# Side-chain requirements of a minibinder against ComFB

The site considered here on competence protein ComFB, from Eubacteriales, poses a problem of mixed chemistry. Methionines and isoleucines lie among lysines and acidic residues on a largely helical surface, so a binder must cover nonpolar groups while accommodating the charges beside them. All structures and effects described here are computational predictions, and binding has not been measured.

Target sequence, possibly one domain of the protein: MYHLKNYMEILVDEILPGMLVKENTICKCERCVMDIKAIALNRLPAKYIVSDIGEIYRRYDELGKQLEIDVMEAIMRAIELVKLYPKHDA

Starting minibinder, 74 residues: GLPALEELARQNRSMRKLWRVYQYYADGMTDEQLAEVEEIDRKAASGEIDVNQAISQLLDVVRRPRKSLARAAQ

Structure prediction before any mutation:
Amino acid sequence: MYHLKNYMEILVDEILPGMLVKENTICKCERCVMDIKAIALNRLPAKYIVSDIGEIYRRYDELGKQLEIDVMEAIMRAIELVKLYPKHDA
Amino acid sequence: GLPALEELARQNRSMRKLWRVYQYYADGMTDEQLAEVEEIDRKAASGEIDVNQAISQLLDVVRRPRKSLARAAQ
Repeated sequence: MYHLKNYMEILVDEILPGMLVKENTICKCERCVMDIKAIALNRLPAKYIVSDIGEIYRRYDELGKQLEIDVMEAIMRAIELVKLYPKHDA
Repeated sequence: GLPALEELARQNRSMRKLWRVYQYYADGMTDEQLAEVEEIDRKAASGEIDVNQAISQLLDVVRRPRKSLARAAQ
């Protein structure tokens, strides 16, 4: 069973909730959260993979901490932008 | 305060990014979390840990605590 996925989307989906729970001054509505995700992904180089369960585990072992840090930084910068320019009413 | 980690951040791109994330969240950290970061700085300053170990340990503090529990349970 194979899927074509941008690995950066997988990482953002795993990391963003933990970073948002630490925020107490940002709007956490659906639009603002989606804006954060979009901005973070646009700062990250796309990494398309064809994945199955075994491939996912191998990728995590090889790429781990450096990619996680890159994603955390991209999310942090996205949060900073959405704090300044929230777009709730679109 | 954290001169060894700050120096590592000048020298290493991954540590520099992690340092920025740490600074972003530092105001919200507990005294216990801040004490862990100070201990990482001390170990880096003495040469007990290298830059890759410092990255791993600081990352454990910055993200959810579950991954740092293995070291604490030691």

The binder engages through its second and fourth helices. On helix 2, K17 and R20 form salt bridges with target D70 and E73, L18 and V21 lie against target I69 and M72 respectively, and Y24 and Y25 reach the region around the target's K22–E23 loop. On helix 4, L59 rests on target K65, E68, I69 and M72, while R63 pairs with target E68.

Each mutant is made from, and compared with, the working design, meaning the best sequence so far. Substitutions always refer to the binder.

## Helix 2 and the surface around the target loop

S14→V + Y25→D ranks far worse than the starting sequence. Binder V14 settles against target Q66, which serine only grazes. D25 forms a salt bridge with target K22 but gives up the tyrosine's packing on M19 and K22, and binder Y24 loses its hydrogen bond to target K83. The ion pair probably cannot repay the lost nonpolar contact.

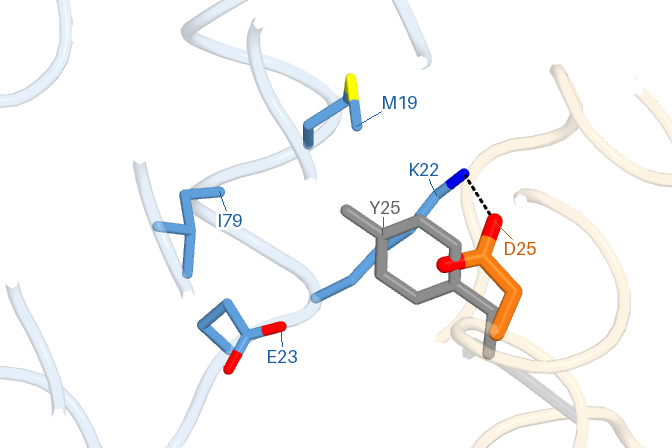
Y25→D near target M19, K22, E23 and I79, with the old side chain gray, the new one orange and target residues blue. Each close-up shows one of several predicted models, with close polar atoms joined by dashes; the discussion ignores those that don't recur across predictions.

R20→Y + Y25→E is predicted to be strongly deleterious. The model cannot place this mutant reliably, so its contacts are unknown. Tyrosine cannot reproduce the salt bridge from binder R20 to target E73, and glutamate puts a charge where a ring covered target M19. Either change could be responsible.

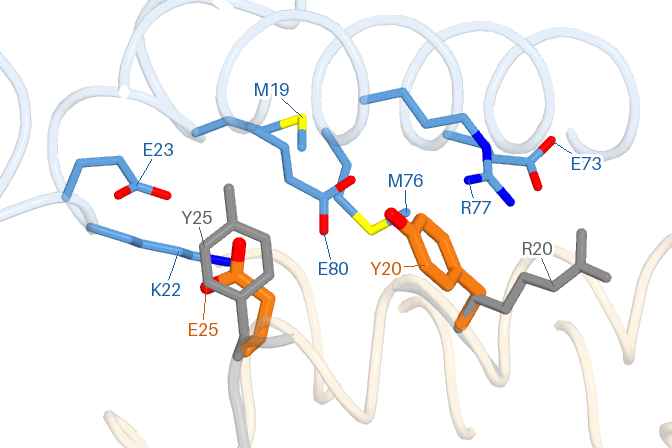
R20→Y + Y25→E laid onto the earlier pose, with target M19, K22, E73 and R77.

For L18→Q + V21→Y, predicted affinity is much lower, and the binding mode is again uncertain. The original leucine touches target I69, and the valine touches target M72 and E73. A polar amide may suit the first spot poorly, and a large ring may crowd the second.

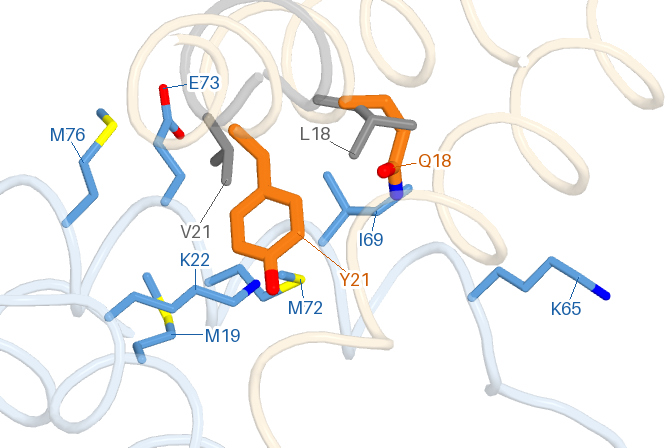
L18→Q + V21→Y superimposed on the earlier pose, near target I69, M72 and E73.

Y24→L + Y25→Q is far inferior by the score and yields no dependable complex. Binder Y24 had packed against target E23, M76 and E80 and hydrogen-bonded to E23 and K83. Removing both rings plausibly leaves too little surface against this end of the site.

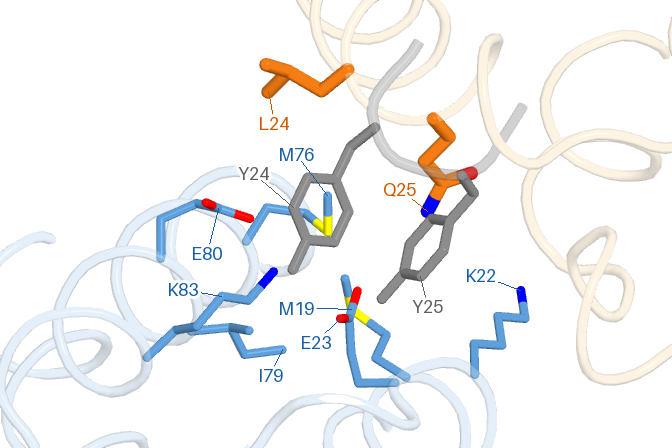
Y24→L + Y25→Q among target M19, K22, E23, M76 and K83.

S14→T + Y25→M ranks better and becomes the working design. Binder T14 packs on target Q66, and M25 preserves the tyrosine's contacts with target M19 and K22. Binder Y24 now reaches M19 and binder D27 pairs with K22, although the hydrogen bonds from Y24 to target K83 and from the binder V62 backbone to K22 disappear. Since valine at 14 also touched Q66, the contrast with the first mutant suggests that nonpolar character at 25 matters, without isolating it.

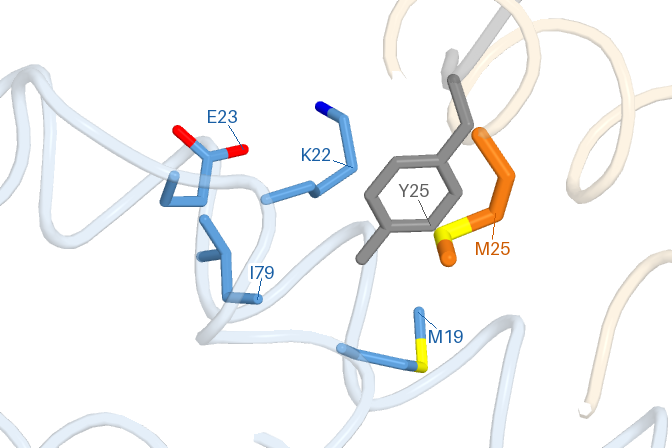
Y25→M beside target M19, K22, E23 and I79.

With L18→N + Y24→R, predicted affinity is far lower, and no trustworthy pose emerges. Polar groups replace both the leucine on target I69 and the ring on target M19, K22 and M76. Loss of hydrophobic cover is a likely cause, though the two sites cannot be separated.

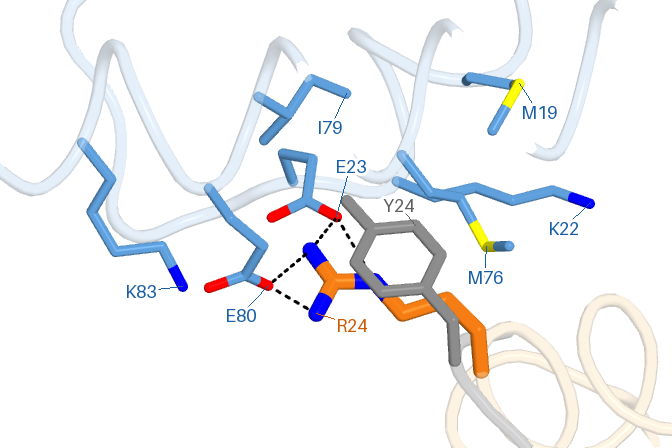
Y24→R with target M19, K22, E23, M76 and E80.

M25→L + S46→G is predicted to be deleterious. Binder L25 retains target K22 but misses M19; the contact of binder Y24 with M19 and the salt bridge of binder D27 also go. Leucine may lack methionine's flexible reach. Position 46 stays off the interface, but glycine could weaken helix 3.

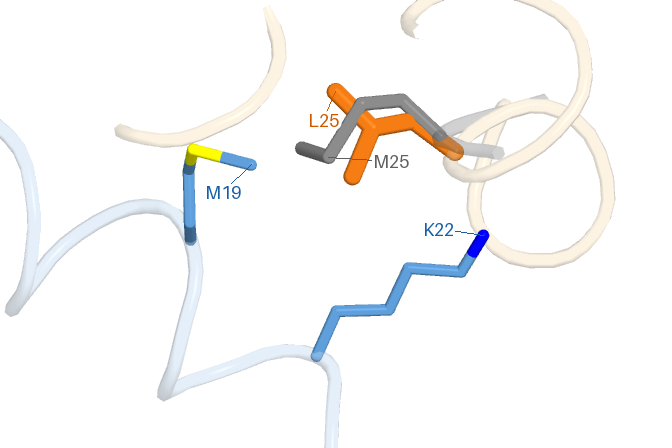
M25→L next to target M19 and K22.

M25→V + D27→N ranks much worse. The short valine only brushes target K22, and neutral asparagine forfeits the salt bridge to it. Neither V25 nor binder Y24 packs on target M19. Binder T14 gains a hydrogen bond to target Q66 and Y24 touches target E80, apparently too little to compensate.

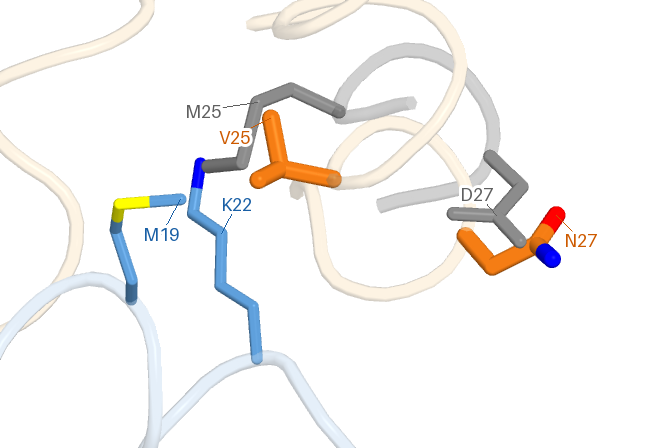
M25→V + D27→N with target M19 and K22.

## Helices 2 and 4 around target M19

D31→P + R66→I is superior by the score and is carried forward. Binder R66 made only a glancing contact with target V21, whereas I66 packs against target I15, M19 and M72. Binder L69 joins in on target G18 and V21, and T14 hydrogen-bonds to target Q66, although M25 loses M19. Filling this nonpolar patch is the likeliest explanation. Position 31 makes no lasting target contact, but proline might contribute by shaping helix 3.

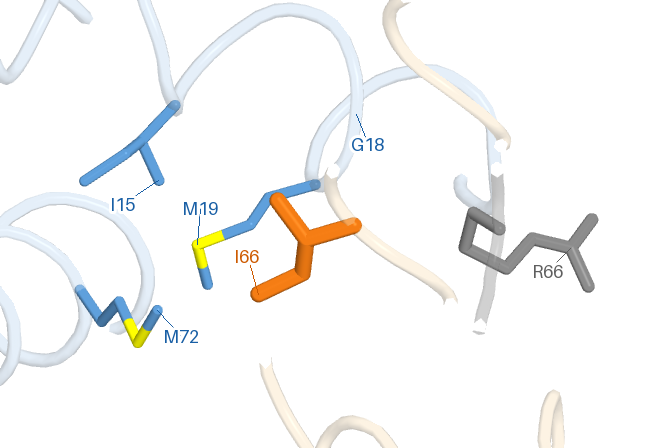
R66→I near target I15, G18, M19 and M72, with the old binder laid onto the new pose.

Predicted affinity is higher for Y24→F + G28→Q, which becomes the working design. Removing the hydroxyl costs a hydrogen bond to target E23, but the ring keeps target M19 and M76, adds packing on K22 and I79, and retains the backbone hydrogen bond to K22. Binder Q28 lies against K22, where glycine offered nothing. Binder M25 regains M19 and A73 meets target V21, while I66 releases target I15. Both substitutions extend the packing, so either may contribute.

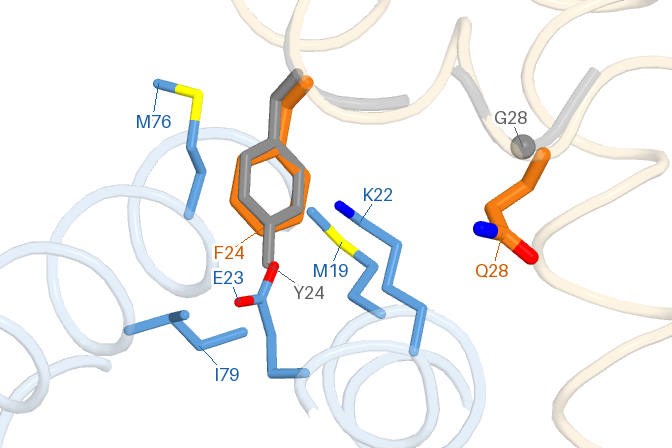
Y24→F + G28→Q against target M19, K22, M76 and I79.

## The acidic face and the flanking contacts of helix 4

K17→R + I66→H is far inferior by the score. Binder R17 keeps the lysine's salt bridges to target D70 and E73 and packs on target I69. H66, however, holds none of the isoleucine's contacts with target G18, M19 and M72, and binder F24 loses its backbone hydrogen bond to target K22. With the charge at 17 conserved, the more polar residue at 66 is the stronger suspect.

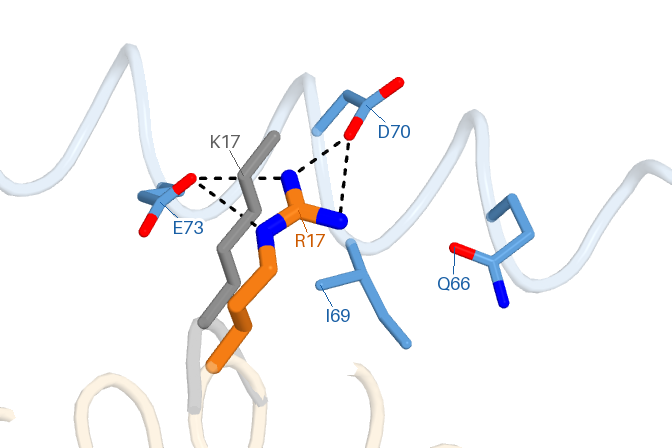
K17→R beside target Q66, I69, D70 and E73.

K17→Y + L59→D gives a much lower predicted affinity, and the model finds no convincing arrangement. Tyrosine removes the charge facing target D70 and E73. Aspartate replaces a leucine that covered target I69 and M72, and would bring a negative charge near target E68. Both changes are plausible liabilities.

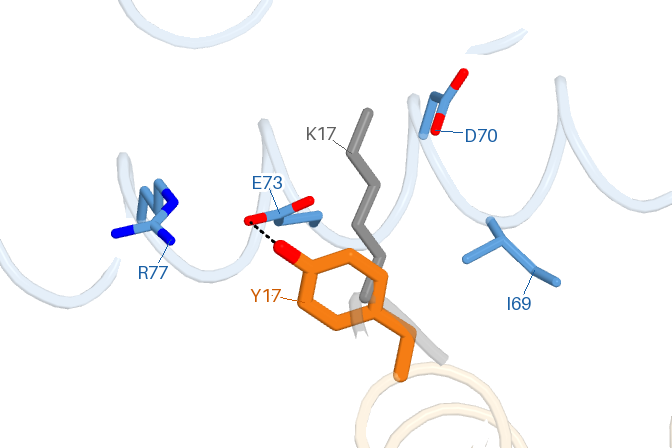
K17→Y with target I69, D70, E73 and R77.

L69→K + A73→L ranks worse. Binder K69 still lies on target G18 and V21, but L73 loses the alanine's contact with that valine. The larger residue may not fit there, and lysine may be a poorer partner for an uncharged surface.

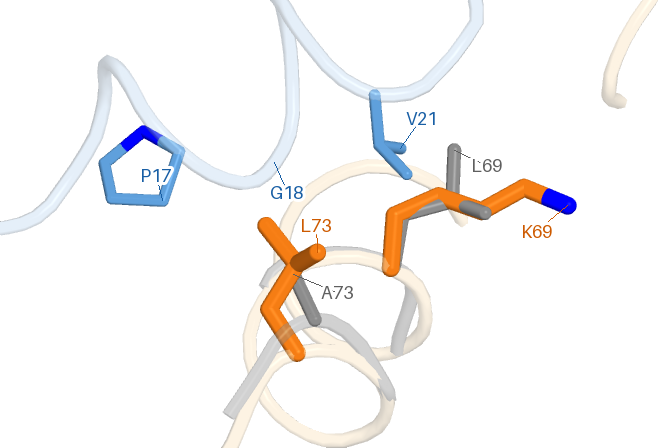
L69→K + A73→L near target P17, G18 and V21.

K17→Y + R63→H is predicted to be highly deleterious. Binder Y17 rests on target D70 and E73 without pairing with their charges. H63 exchanges the salt bridge to target E68 for a hydrogen bond and packing on E68 and M72. Binder S56 also loses its hydrogen bond to target K65, and L59 its contact with E68. Neutral contacts seem to be poor replacements for ion pairs on this acidic face.

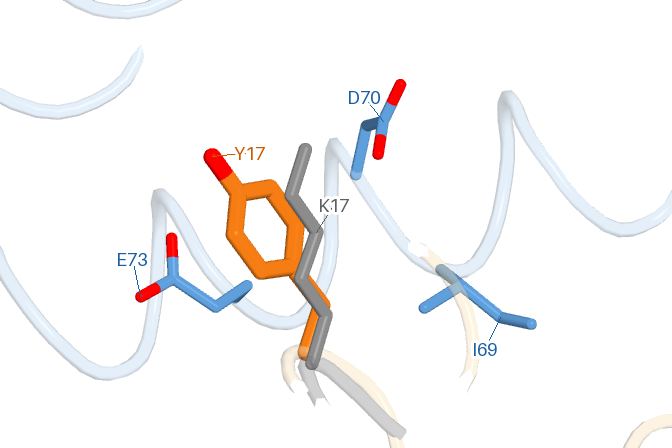
K17→Y facing target I69, D70 and E73.

## Position 24 and the rim around target K22 and G18

F24→A + Q28→G ranks far worse. Of the ring's partners, alanine keeps only target M76, and glycine scarcely reaches target K22. Binder M25 slips off target M19, and the salt bridges from binder D27 to K22 and from K17 to target E73 are lost. Earlier working designs also had glycine at 28, which points toward the missing ring as the larger cost.

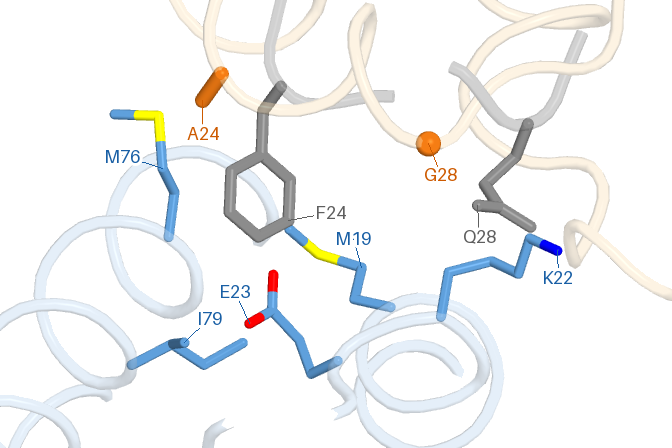
F24→A + Q28→G with target M19, K22, M76 and I79.

For F24→R + I66→S, predicted affinity is much lower. Binder R24 forms salt bridges with target E23 and E80 and still touches M76, while S66 merely skims target K22. Neither covers target M19. New hydrogen bonds link binder Q28, V62 and R64 to K22, but binder D27 loses its salt bridge and L69 leaves target G18. As with aspartate at 25, added polar contacts appear unable to replace nonpolar packing.

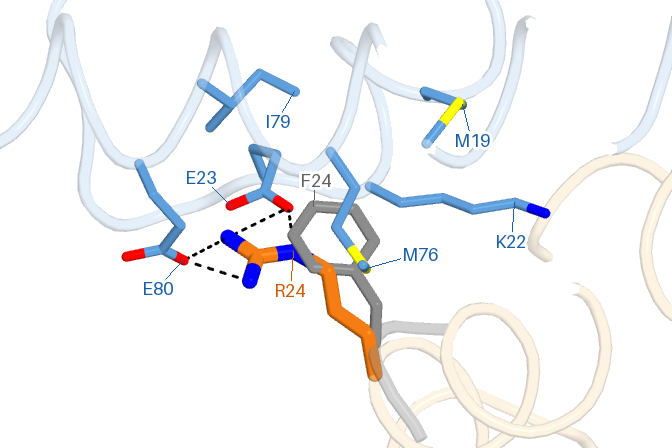
F24→R among target M19, E23, M76 and E80.

D27→N + L69→F is inferior by the score. Asparagine again abandons target K22, and binder F69 packs on target P17 instead of G18 and V21. Binder I66 recovers target I15, but F24 loses its hold on K22 and K17 its salt bridge to target E73. The lost charge and the bulkier ring could each unsettle the fit.

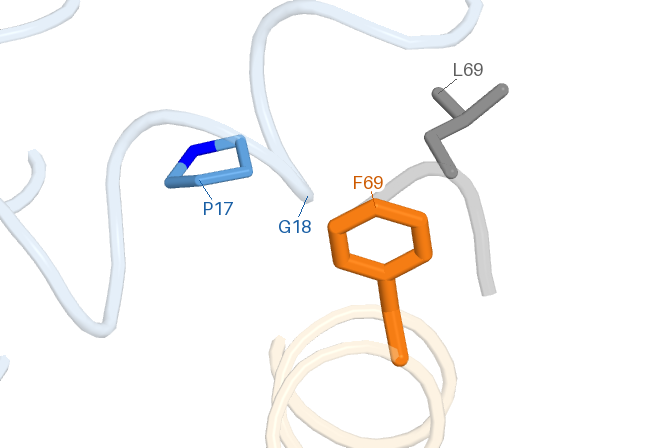
D27→N's partner substitution, L69→F, near target P17 and G18, with the old binder laid onto the new pose.

## What the target asks of a binder

The best design carries S14→T + Y24→F + Y25→M + G28→Q + D31→P + R66→I. It ranks far better than the start, and its interface is predicted with confidence.

Final sequence: GLPALEELARQNRTMRKLWRVYQFMADQMTPEQLAEVEEIDRKAASGEIDVNQAISQLLDVVRRPIKSLARAAQ

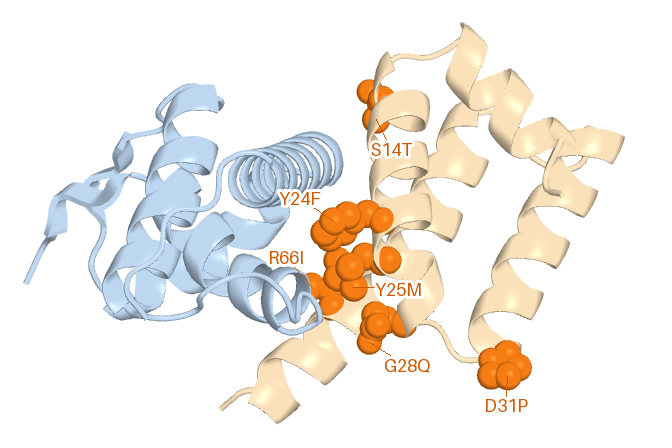
The final complex, with the target pale blue, the binder pale orange and side chains that differ from the start as orange spheres.

The predictions favor nonpolar cover of target M19, M72 and M76: an aromatic ring at binder position 24, flexible methionine at 25 and isoleucine at 66. Binder L18, V21 and L59 continue this surface across target I69 and M72, while L69 and A73 meet target V21 at the rim.

Around that core, they favor complementary charge, with binder K17 and R20 facing the target's D70 and E73, R63 facing target E68, and D27 facing target K22. Binder Q28 adds packing on that lysine, and T14 hydrogen-bonds to target Q66.

They disfavor polar or small residues in the core, even where these make new salt bridges, along with neutral replacements for the charged partners and extra bulk at the rim. Because every mutant pairs two substitutions, these preferences are firmer as a pattern than at any single position.